# An antibody Fv on the helices of adenosine deaminase

The starting design was an antibody Fv that lay across a mostly helical surface of adenosine deaminase from Gammaproteobacteria. All structures and binding outcomes here were predictions, with no measured affinities behind them.

Target sequence: MNPLIKALPKVELHIHIEGTLEPDLMFSLAKRNKISLPYKNRDELKAAYQFTNLQSFLNLYYAGTNVLQTEEDFYDLTWSYIEKIHPQNVRHTELFFDPQTHTSRDIPIGVVIQGIHQALIQAQKQYHISSS

Starting design: VH: QVQLQQSDAELVKPGASVKISCKASGYDVDISDIHWVKQKPEQGLEWIGYIYFGNDNTKYNEKFKGKATLTADKSSSTAYMQLNSLTSEDSAVYFCKMSRHDYWGQGTTLTVSS VL: DIVMTQSQKFMSTSLGNRVSVTCKASQNVIIFLAWFQQKPGQSPKTLIYSGKRRPSGVPDRFTGSGSGTDFTLTINNVQSEDLAEYFCQQYAETPRTFGGGTKLEIK

In silico complex, binder last:
């Protein structure tokens, strides 16, 4: 990548935070929360990230959201995203989440909001990354 | 201000059970989990498990399954850890803490003596 | 279980110096590592979480670094109140596990 392009300030728009969940974190959270994944190992999970149709995307999406259980999990998800975009010089991000995906799994909306919000506060404080 | 207040020190005989409490204040317990940590002198720290107030979901370190039982009472904002079949190996200071990392209880010293 | 290793049990330094406490995980813990300070007779106090995040009220002379398996807590401008034991903990998977601790002496 051209070093000048890397240095340019950037904005990320319309990011669903659940979709930022990467294979290593998904696997770690599954182990932390003792939740079974429909993938044997990290390699199989990484291969699944190369989905080619809507059903395979939805299967991965649901597997990922199922590992998110606690306020700490939503903080860790959001902060992992922040750590990814900071070296890319992203200065503003527009984040969304799907409340029903979590409340239908008996996850209180306050757990989700508090976890995400605390990570975004730290992102502004430490990296000057704004969000909406 | 978030505070975790633990019950007083206990002196008990081997074979007995004890129940240690951890009362949370200054935070919404519906979104809280409480972790329990054991510390023996010169042996460091061991994570016992946690309980989530919202639905009483628990996770345990396998070493402590059968030894420790975690419960919670939302109406009193209090988490409990019961330790069964006590031996001298259970003599330790036990801490509760919140997963948000900033908040630890003051510790409860358990002495198991014959 | 993930084994957390703090290779130095004891360290000695002088006021104003910089000291580094190391912690190695037996498996990749990504960034999910915390550092705690414990003074004699007291509860542990969180210094660092997420590898390098300081909670409110922790002096900025405490910094965390590293990711994956190798982590470092650095204490700059060591003060007399920094006499304590320092523990790392991974919270990437269950059971959560602690390092054996590093006792810091101040000459």
């Amino acid at each position: 990548m051209n070093p000048l392009i890397k240095a340019l300030p950037k904005v990320e728009l319309h990011i669903h935070i659940e979709g930022t969940l990467e294979p290593d974190l998904m696997f770690s959270l599954a182990k932390r929360n003792k939740i079974s994944l429909p993938y044997k190992n990290r390699d199989e999970l990484k291969a699944a990230y190369q989905f080619t149709n809507l059903q395979s995307f939805l299967n991965l999406y649901y597997a990922g959201t199922n590992v998110l259980q606690t306020e700490e999990d939503f903080y860790d998800l959001t902060w992992s995203y922040i750590e990814k975009i900071h070296p890319q010089n992203v200065r503003h991000t527009e984040l969304f989440f799907d409340p029903q995906t979590h409340t239908s799994r008996d996850i209180p909306i306050g757990v989700v909001i508090q976890g995400i919000h605390q990570a975004l506060i730290q992102a502004q404080k430490q990296y000057h990354i704004s969000s909406s | 201000q978030v505070q975790l207040q633990q019950s007083d020190a206990e002196l008990v005989k081997p074979g007995a059970s004890v129940k240690i409490s951890c009362k949370a204040s200054g935070y919404d317990v519906d979104i809280s989990d409480i972790h329990w940590v054991k510390q023996k002198p010169e042996q460091g720290l061991e994570w016992i498990g946690y309980i989530y107030f919202g639905n009483d979901n628990t996770k345990y370190n396998e070493k402590f399954k059968g030894k420790a039982t975690l419960t919670a009472d939302k109406s009193s904002s209090t988490a409990y850890m019961q330790l069964n079949s006590l031996t001298s190996e259970d003599s330790a200071v036990y801490f509760c803490k919140m997963s948000r990392h900033d908040y630890w209880g003051q510790g409860t010293t358990l002495t198991v003596s014959s | 279980d993930i084994v957390m290793t703090q290779s130095q049990k004891f360290m000695s330094t002088s006021l104003g110096n910089r000291v580094s406490v190391t912690c190695k995980a037996s498996q990749n813990v990504i960034i999910f590592l915390a550092w705690f300070q414990q003074k004699p007779g007291q509860s542990p106090k969180t210094l660092i979480y997420s590898g390098k995040r300081r909670p409110s009220g922790v002096p900025d002379r405490f910094t965390g670094s590293g990711s994956g398996t190798d982590f470092t807590l650095t204490i700059n401008n060591v003060q007399s109140e920094d006499l304590a034991e320092y523990f790392c903990q991974q919270y990437a998977e269950t059971p959560r596990t602690f390092g054996g601790g590093t006792k810091l002496e101040i000459k």

Numbering ran sequentially along each chain, without an antibody scheme. Heavy-chain Ile31 rested on target Gly110, Val111 and Gln114, while light-chain CDR-L3 followed target Lys31, Arg32 and Lys34. Salt bridges joined heavy-chain Arg100 to target Glu71, light-chain Arg96 to target Glu72, and light-chain Lys52 to target Glu83. Each trial mutated the best design so far, called the template, and was compared with it.

## The light-chain loops and the acidic center

Trial 1 combined heavy-chain Asn55His with light-chain Phe32Tyr and Arg96Glu. Asn55 had grazed target Asp106, Phe32 had lain against target Leu25 and Asp76, and Arg96 had paired with target Glu72 close to target Arg32. The calculation strongly disfavored the set, and no reliable pose emerged. Reversing the charge may have exchanged repulsion from Arg32 for repulsion from Glu72, though that mutation was not isolated.

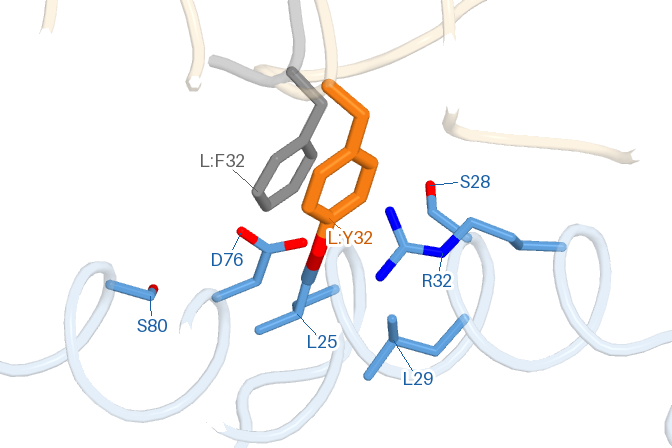
Light-chain Phe32Tyr is shown near target Leu25 and Asp76, with the old side chain gray, the new one orange and target residues blue. These views use one predicted model apiece and draw its polar contacts as dashes; a bond that most other predictions lack is treated as absent in the text.

Trial 2 made heavy-chain Asn55Asp, beside target Asp106, and light-chain Ile31Leu, where isoleucine had brushed target Trp79, Ser80 and Glu83. The pair was predicted to weaken binding greatly. The Fv could not be placed with confidence, perhaps partly because two carboxylates would have become neighbors.

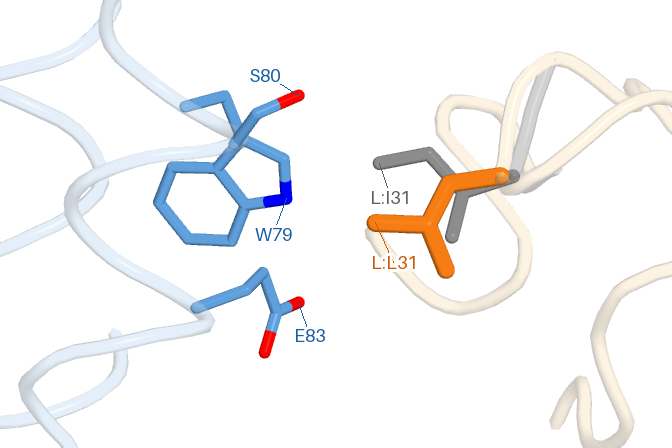
Light-chain Ile31Leu is shown beside target Trp79, Ser80 and Glu83.

Trial 3 introduced light-chain Tyr49Arg, Tyr91Asn and Ala92Ser. Tyr49 had packed against and hydrogen-bonded to target Tyr75, Tyr91 had made a backbone hydrogen bond to target Arg32, and Ala92 had skimmed target Ser28 and Arg32. This variant was heavily disfavored by the calculation, and its pose was uncertain. Removing the aromatic partner of Tyr75 was one plausible cost.

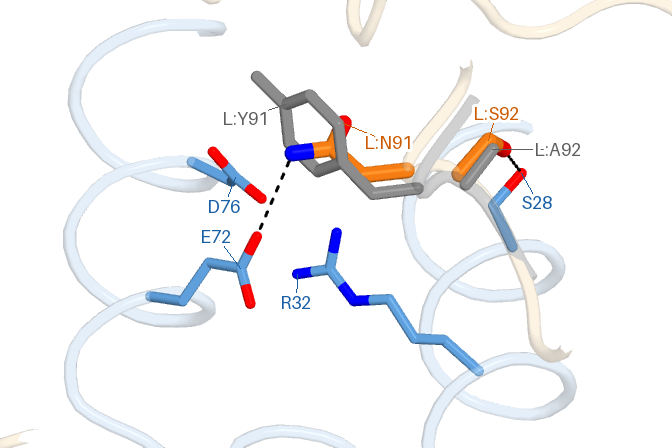
Light-chain Tyr91Asn and Ala92Ser appear with target Ser28, Arg32, Glu72 and Asp76.

Trial 4 joined heavy-chain Tyr27Arg to light-chain Ile30Met and Ile31Tyr. Tyr27 had hydrogen-bonded to target Glu71, Ile30 had covered target Asp24 and Leu25, and Ile31 had bordered target Trp79. Predicted binding weakened sharply, leaving no dependable pose. A tyrosine may have been too bulky beside Trp79.

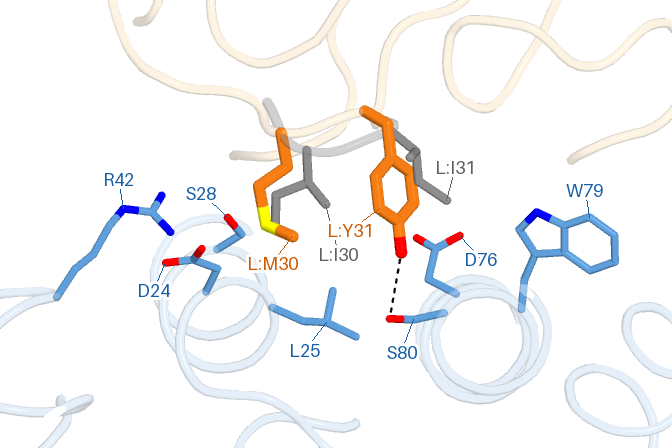
Light-chain Ile30Met and Ile31Tyr are drawn with target Asp24, Leu25 and Trp79.

In trial 5, heavy-chain Arg100Gln and light-chain Arg96Tyr replaced the partners of target Glu71 and Glu72; Arg100 had also touched target Gln118. The calculation disfavored this by a wide margin and gave no trustworthy placement. The adjacent glutamates probably needed at least one positive partner.

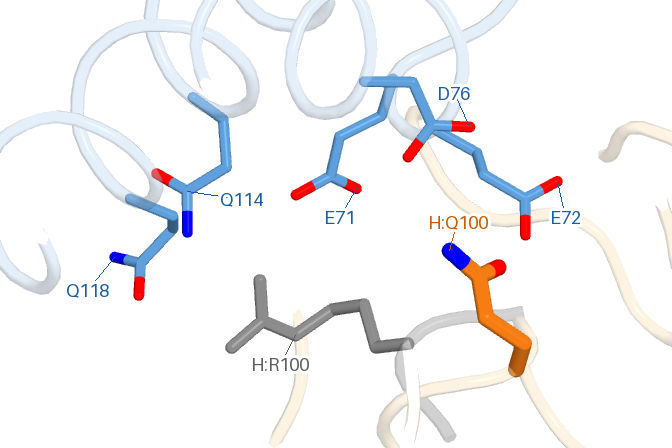
Heavy-chain Arg100Gln is overlaid on the template's pose near target Glu71, Glu72 and Gln118.

## CDR-L2 and the margins of the site

Trial 6 paired heavy-chain His101Asn with light-chain Arg53Tyr. His101 had only grazed target Glu72, whereas Arg53 had lain along target Trp79 and Gln126. Predicted binding was essentially unchanged, so the template stayed. Asn101 made no lasting contact, Tyr53 brushed target Gln122 and Gln126, and heavy-chain Tyr27 lost its hydrogen bond to target Glu71. Neither replaced side chain seemed essential.

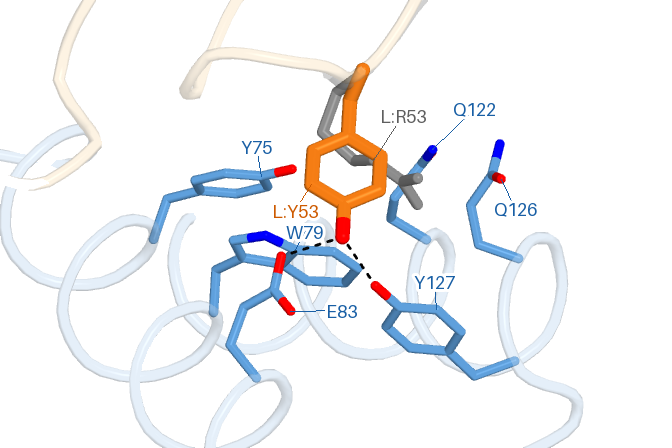
Light-chain Arg53Tyr is shown with target Trp79, Gln122 and Gln126.

Trial 7 made light-chain Lys52Ile and Tyr91Glu. Lys52 had bridged to target Glu83 and hydrogen-bonded to target Tyr127, while Tyr91 had its backbone bond to target Arg32. The mutations were predicted to weaken binding severely, and the pose was unresolved. Isoleucine could supply neither of lysine's polar interactions, and the glutamate may have been repelled by target Glu72 and Asp76.

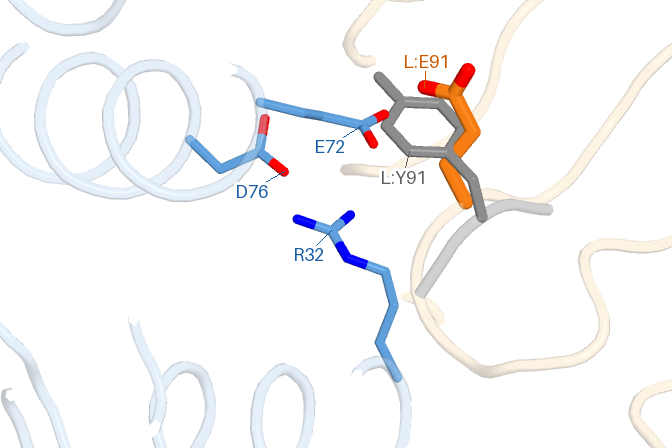
Light-chain Tyr91Glu appears among target Arg32, Glu72 and Asp76.

Trial 8 combined heavy-chain Asp33Thr, at a faint contact with target Thr70, and light-chain Phe32Gln, where the ring had met target Leu25 and Asp76. The pair was strongly disfavored by the calculation. No reliable pose remained, but polar glutamine may have been a poor neighbor for Leu25.

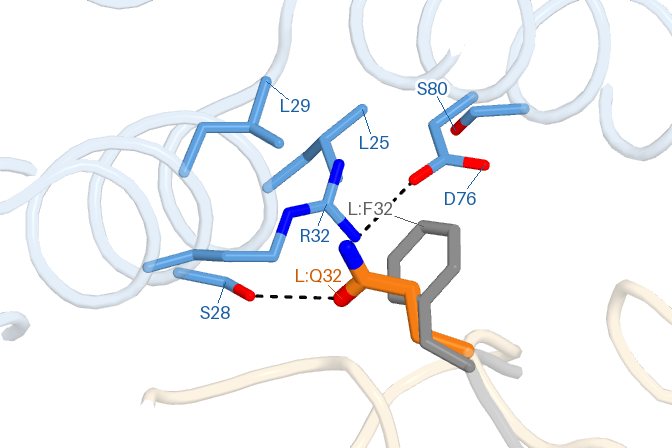
Light-chain Phe32Gln is drawn near target Leu25, Leu29 and Asp76.

Trial 9 made heavy-chain Ser32Thr and Tyr50Ala. Ser32 had lacked a stable contact, and Tyr50 had just reached target Asn33 and Thr70. The calculation favored the pair, which became the template. Neither new residue held the target steadily, but heavy-chain Arg100 shifted its packing from target Gln118 to Glu72, and light-chain Arg53 gained a hydrogen bond to target Gln126. The benefit was probably indirect, perhaps through a change in how the loops settled.

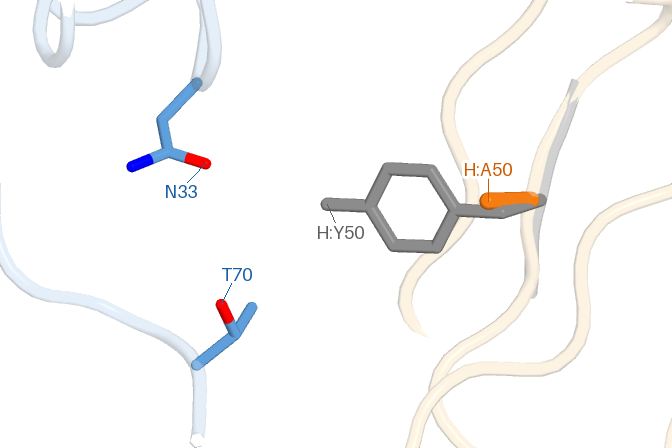
Heavy-chain Tyr50Ala is shown with target Asn33 and Thr70.

## Around target Tyr75 and Trp79

Trial 10 introduced heavy-chain Arg100Tyr and light-chain Thr94Leu. Arg100 had rested on target Glu72 and Tyr75; Thr94 had touched target Arg32 and Lys34 and hydrogen-bonded to the Arg32 backbone. Binding was predicted to weaken greatly, with no credible pose. Losing the positive charge, the threonine hydroxyl or both could have been responsible.

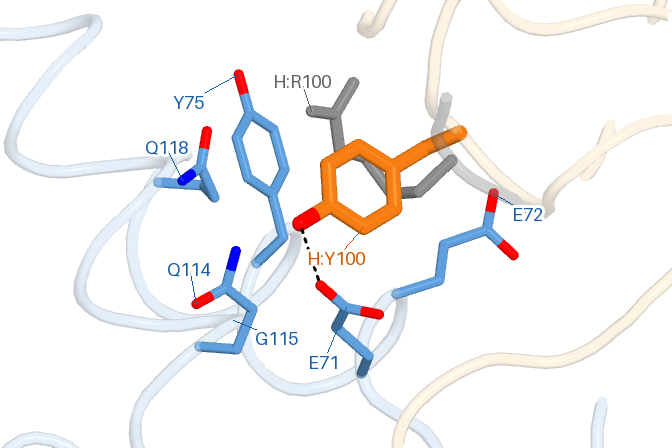
Heavy-chain Arg100Tyr appears beside target Glu71, Glu72 and Tyr75.

Trial 11 made light-chain Ile30Met, Arg53Lys and Ser56Lys. Ile30 had touched target Asp24, Arg53 had engaged target Trp79, Gln122 and Gln126, and Ser56 had no regular partner. The calculation disfavored the set. Met30 reached target Asp24 and Leu25, Lys53 kept only Gln122, and Lys56 found no steady contact. The losses at position 53 were an incomplete explanation, since trial 6 had tolerated similar ones.

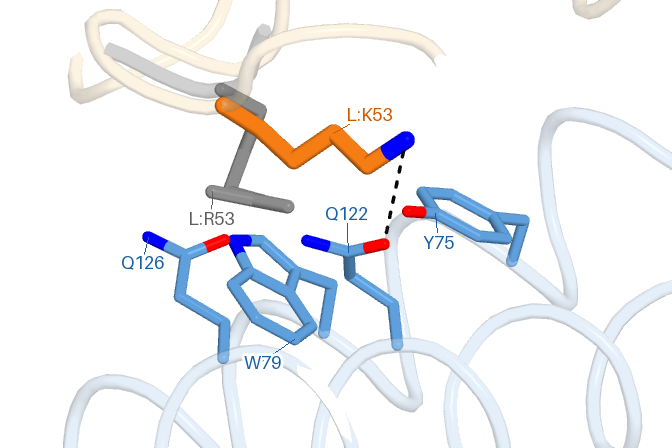
Light-chain Arg53Lys is drawn with target Trp79, Gln122 and Gln126.

Trial 12 combined heavy-chain Arg100Tyr, at the contact with target Glu72 and Tyr75, with light-chain Ile31Phe, where isoleucine had skimmed target Trp79 and Ser80. Predicted binding was far weaker. Yet Tyr100 packed against target Glu71, Glu72 and Tyr75 and hydrogen-bonded to Glu71, while Phe31 lay on Trp79 and Ser80. These contacts did not explain the result; the lost charge, shared with trials 5 and 10, was a possible cause.

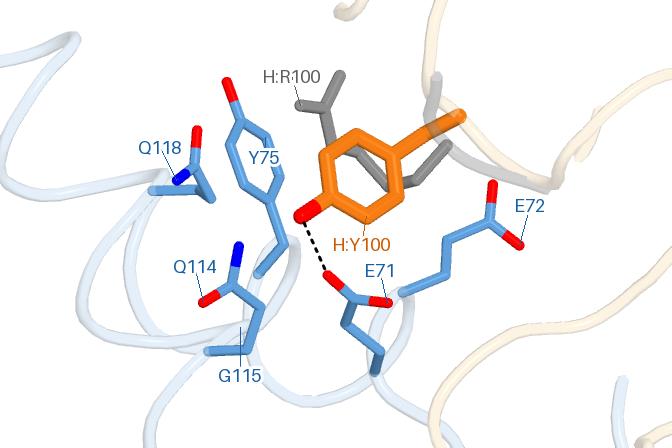
Heavy-chain Arg100Tyr is shown among target Glu71, Glu72, Tyr75 and Gln118.

## CDR-H1 and the light-chain rim

Trial 13 joined heavy-chain Tyr27Asp and Ile31Tyr to light-chain Phe32Leu. Tyr27 had hydrogen-bonded to target Glu71, Ile31 had covered target Gly110, Val111 and Gln114, and Phe32 had met target Leu25 and Asp76. The set was predicted to strengthen binding and became the template. Asp27 lost contact, Tyr31 covered the same patch, and Leu32 retained Asp76. Heavy-chain Thr32 gained a hydrogen bond to Glu71, while heavy-chain Ser99 and Arg100 picked up target Glu72 and Gln118, respectively. A broad ring may have suited the surface left open by glycine, although no mutation could be credited alone.

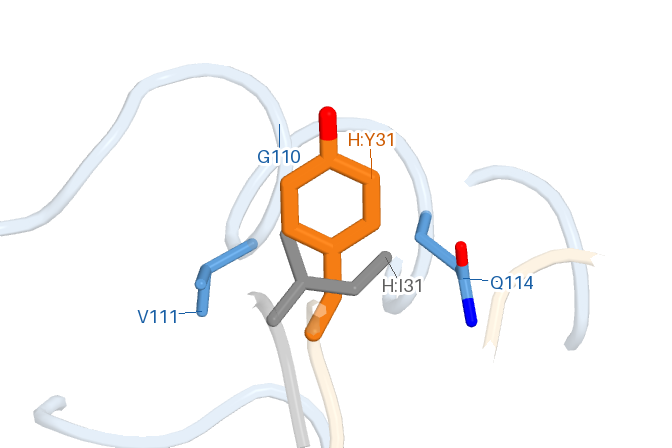
Heavy-chain Ile31Tyr appears with target Gly110, Val111 and Gln114.

Trial 14 made heavy-chain Tyr31Val, on that same patch, and light-chain Thr94Phe, where threonine had held target Arg32 and Lys34. The calculation strongly disfavored the pair and yielded no secure pose. Valine offered less surface, and phenylalanine, like leucine earlier, lacked a hydroxyl for the Arg32 backbone; either could have mattered.

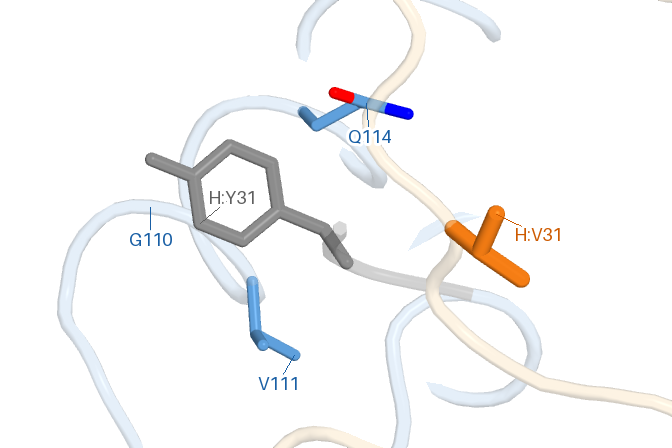
Heavy-chain Tyr31Val is overlaid on the template's pose beside target Gly110, Val111 and Gln114.

Trial 15 combined heavy-chain Asp27Tyr and Asp33Leu with light-chain Glu93Asp. Asp27 had no steady partner, Asp33 had brushed target Thr70, and Glu93 had leaned on target Lys31. Together they were predicted to weaken binding. Tyr27 hydrogen-bonded to target Glu71, Leu33 packed against Thr70, and Asp93 added a salt bridge to Lys31. However, heavy-chain Thr32 lost Glu71 and heavy-chain Tyr52 lost target Val111, so the local gains may have been outweighed elsewhere.

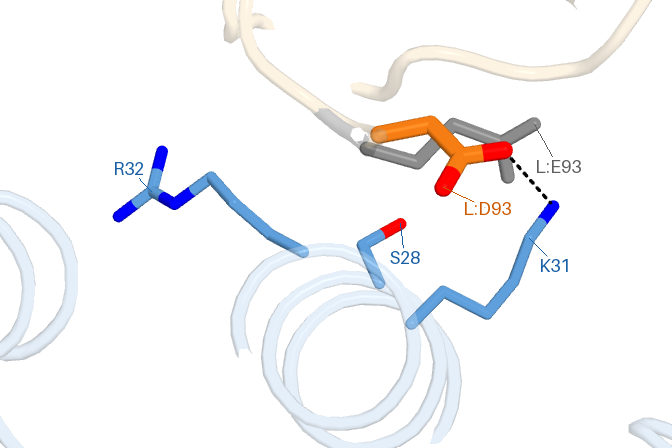
Light-chain Glu93Asp is drawn near target Ser28, Lys31 and Arg32.

Trial 16 paired heavy-chain Asp27Tyr with light-chain Arg53Thr. Asp27 had been free of stable contacts, and Arg53 had rested on target Trp79 and Gln122. Favored by the calculation, this variant became the template. Thr53 packed against Gln122 and hydrogen-bonded to target Gln126, while Tyr27 only grazed target Glu71 and Gln114. Heavy-chain Tyr31, Thr32 and Ser99 lost their respective contacts with target Gln114, Glu71 and Glu72. A short polar side chain may have suited Gln122 and Gln126, but its effect was not isolated.

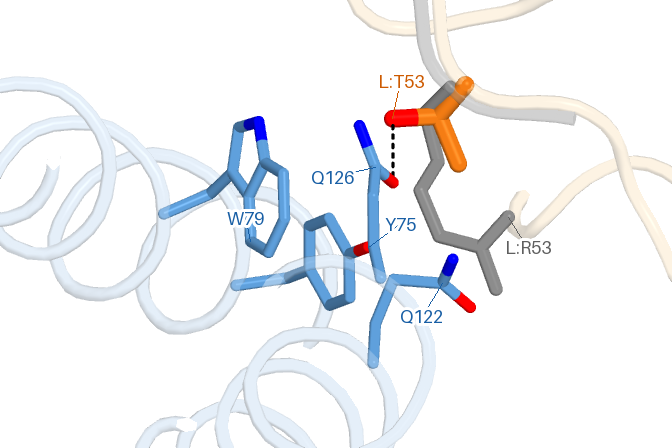
Light-chain Arg53Thr is shown with target Trp79, Gln122 and Gln126.

## The interface as a whole

The best design came from trial 16: VH: QVQLQQSDAELVKPGASVKISCKASGYDVDYTDIHWVKQKPEQGLEWIGAIYFGNDNTKYNEKFKGKATLTADKSSSTAYMQLNSLTSEDSAVYFCKMSRHDYWGQGTTLTVSS VL: DIVMTQSQKFMSTSLGNRVSVTCKASQNVIILLAWFQQKPGQSPKTLIYSGKTRPSGVPDRFTGSGSGTDFTLTINNVQSEDLAEYFCQQYAETPRTFGGGTKLEIK

It carried heavy-chain Ile31Tyr, Ser32Thr and Tyr50Ala with light-chain Phe32Leu and Arg53Thr; heavy-chain position 27 had returned to tyrosine. The calculation favored it greatly over the start and modelled its interface with confidence.

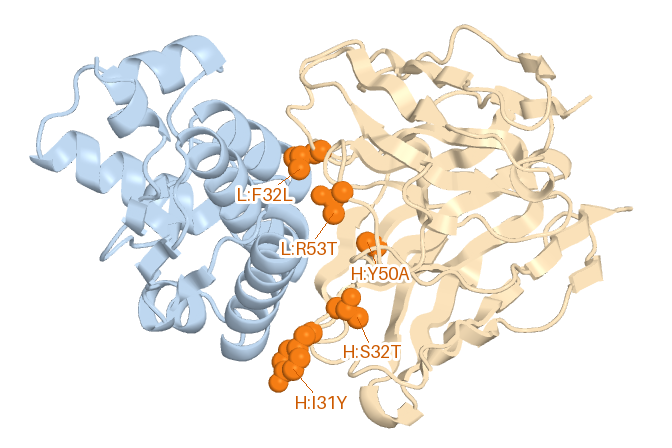
The final complex is shown with the target pale blue, the binder pale orange and side chains that differ from the start as orange spheres.

The predictions favored positive side chains facing the target's acidic center: heavy-chain Arg100, which finally lay on target Tyr75, and light-chain Arg96 and Lys52, paired with target Glu72 and Glu83. They also favored keeping light-chain Tyr49 against target Tyr75, and light-chain Tyr91 and Thr94 hydrogen-bonded to target Arg32. Around this core, the preferred design had an aromatic ring at heavy-chain 31, a small residue at heavy-chain 50, aliphatic residues at light-chain 30 to 32, and small hydroxyl residues at light-chain 53 and 56, bonded to target Gln126 and Lys125.

The calculation disfavored combinations that removed those positive charges, made light-chain 32 more polar, or put a large hydrophobic residue at light-chain 94. Because mutations always came in groups, these preferences remained inferences, and extra contacts alone were no assurance of stronger predicted binding.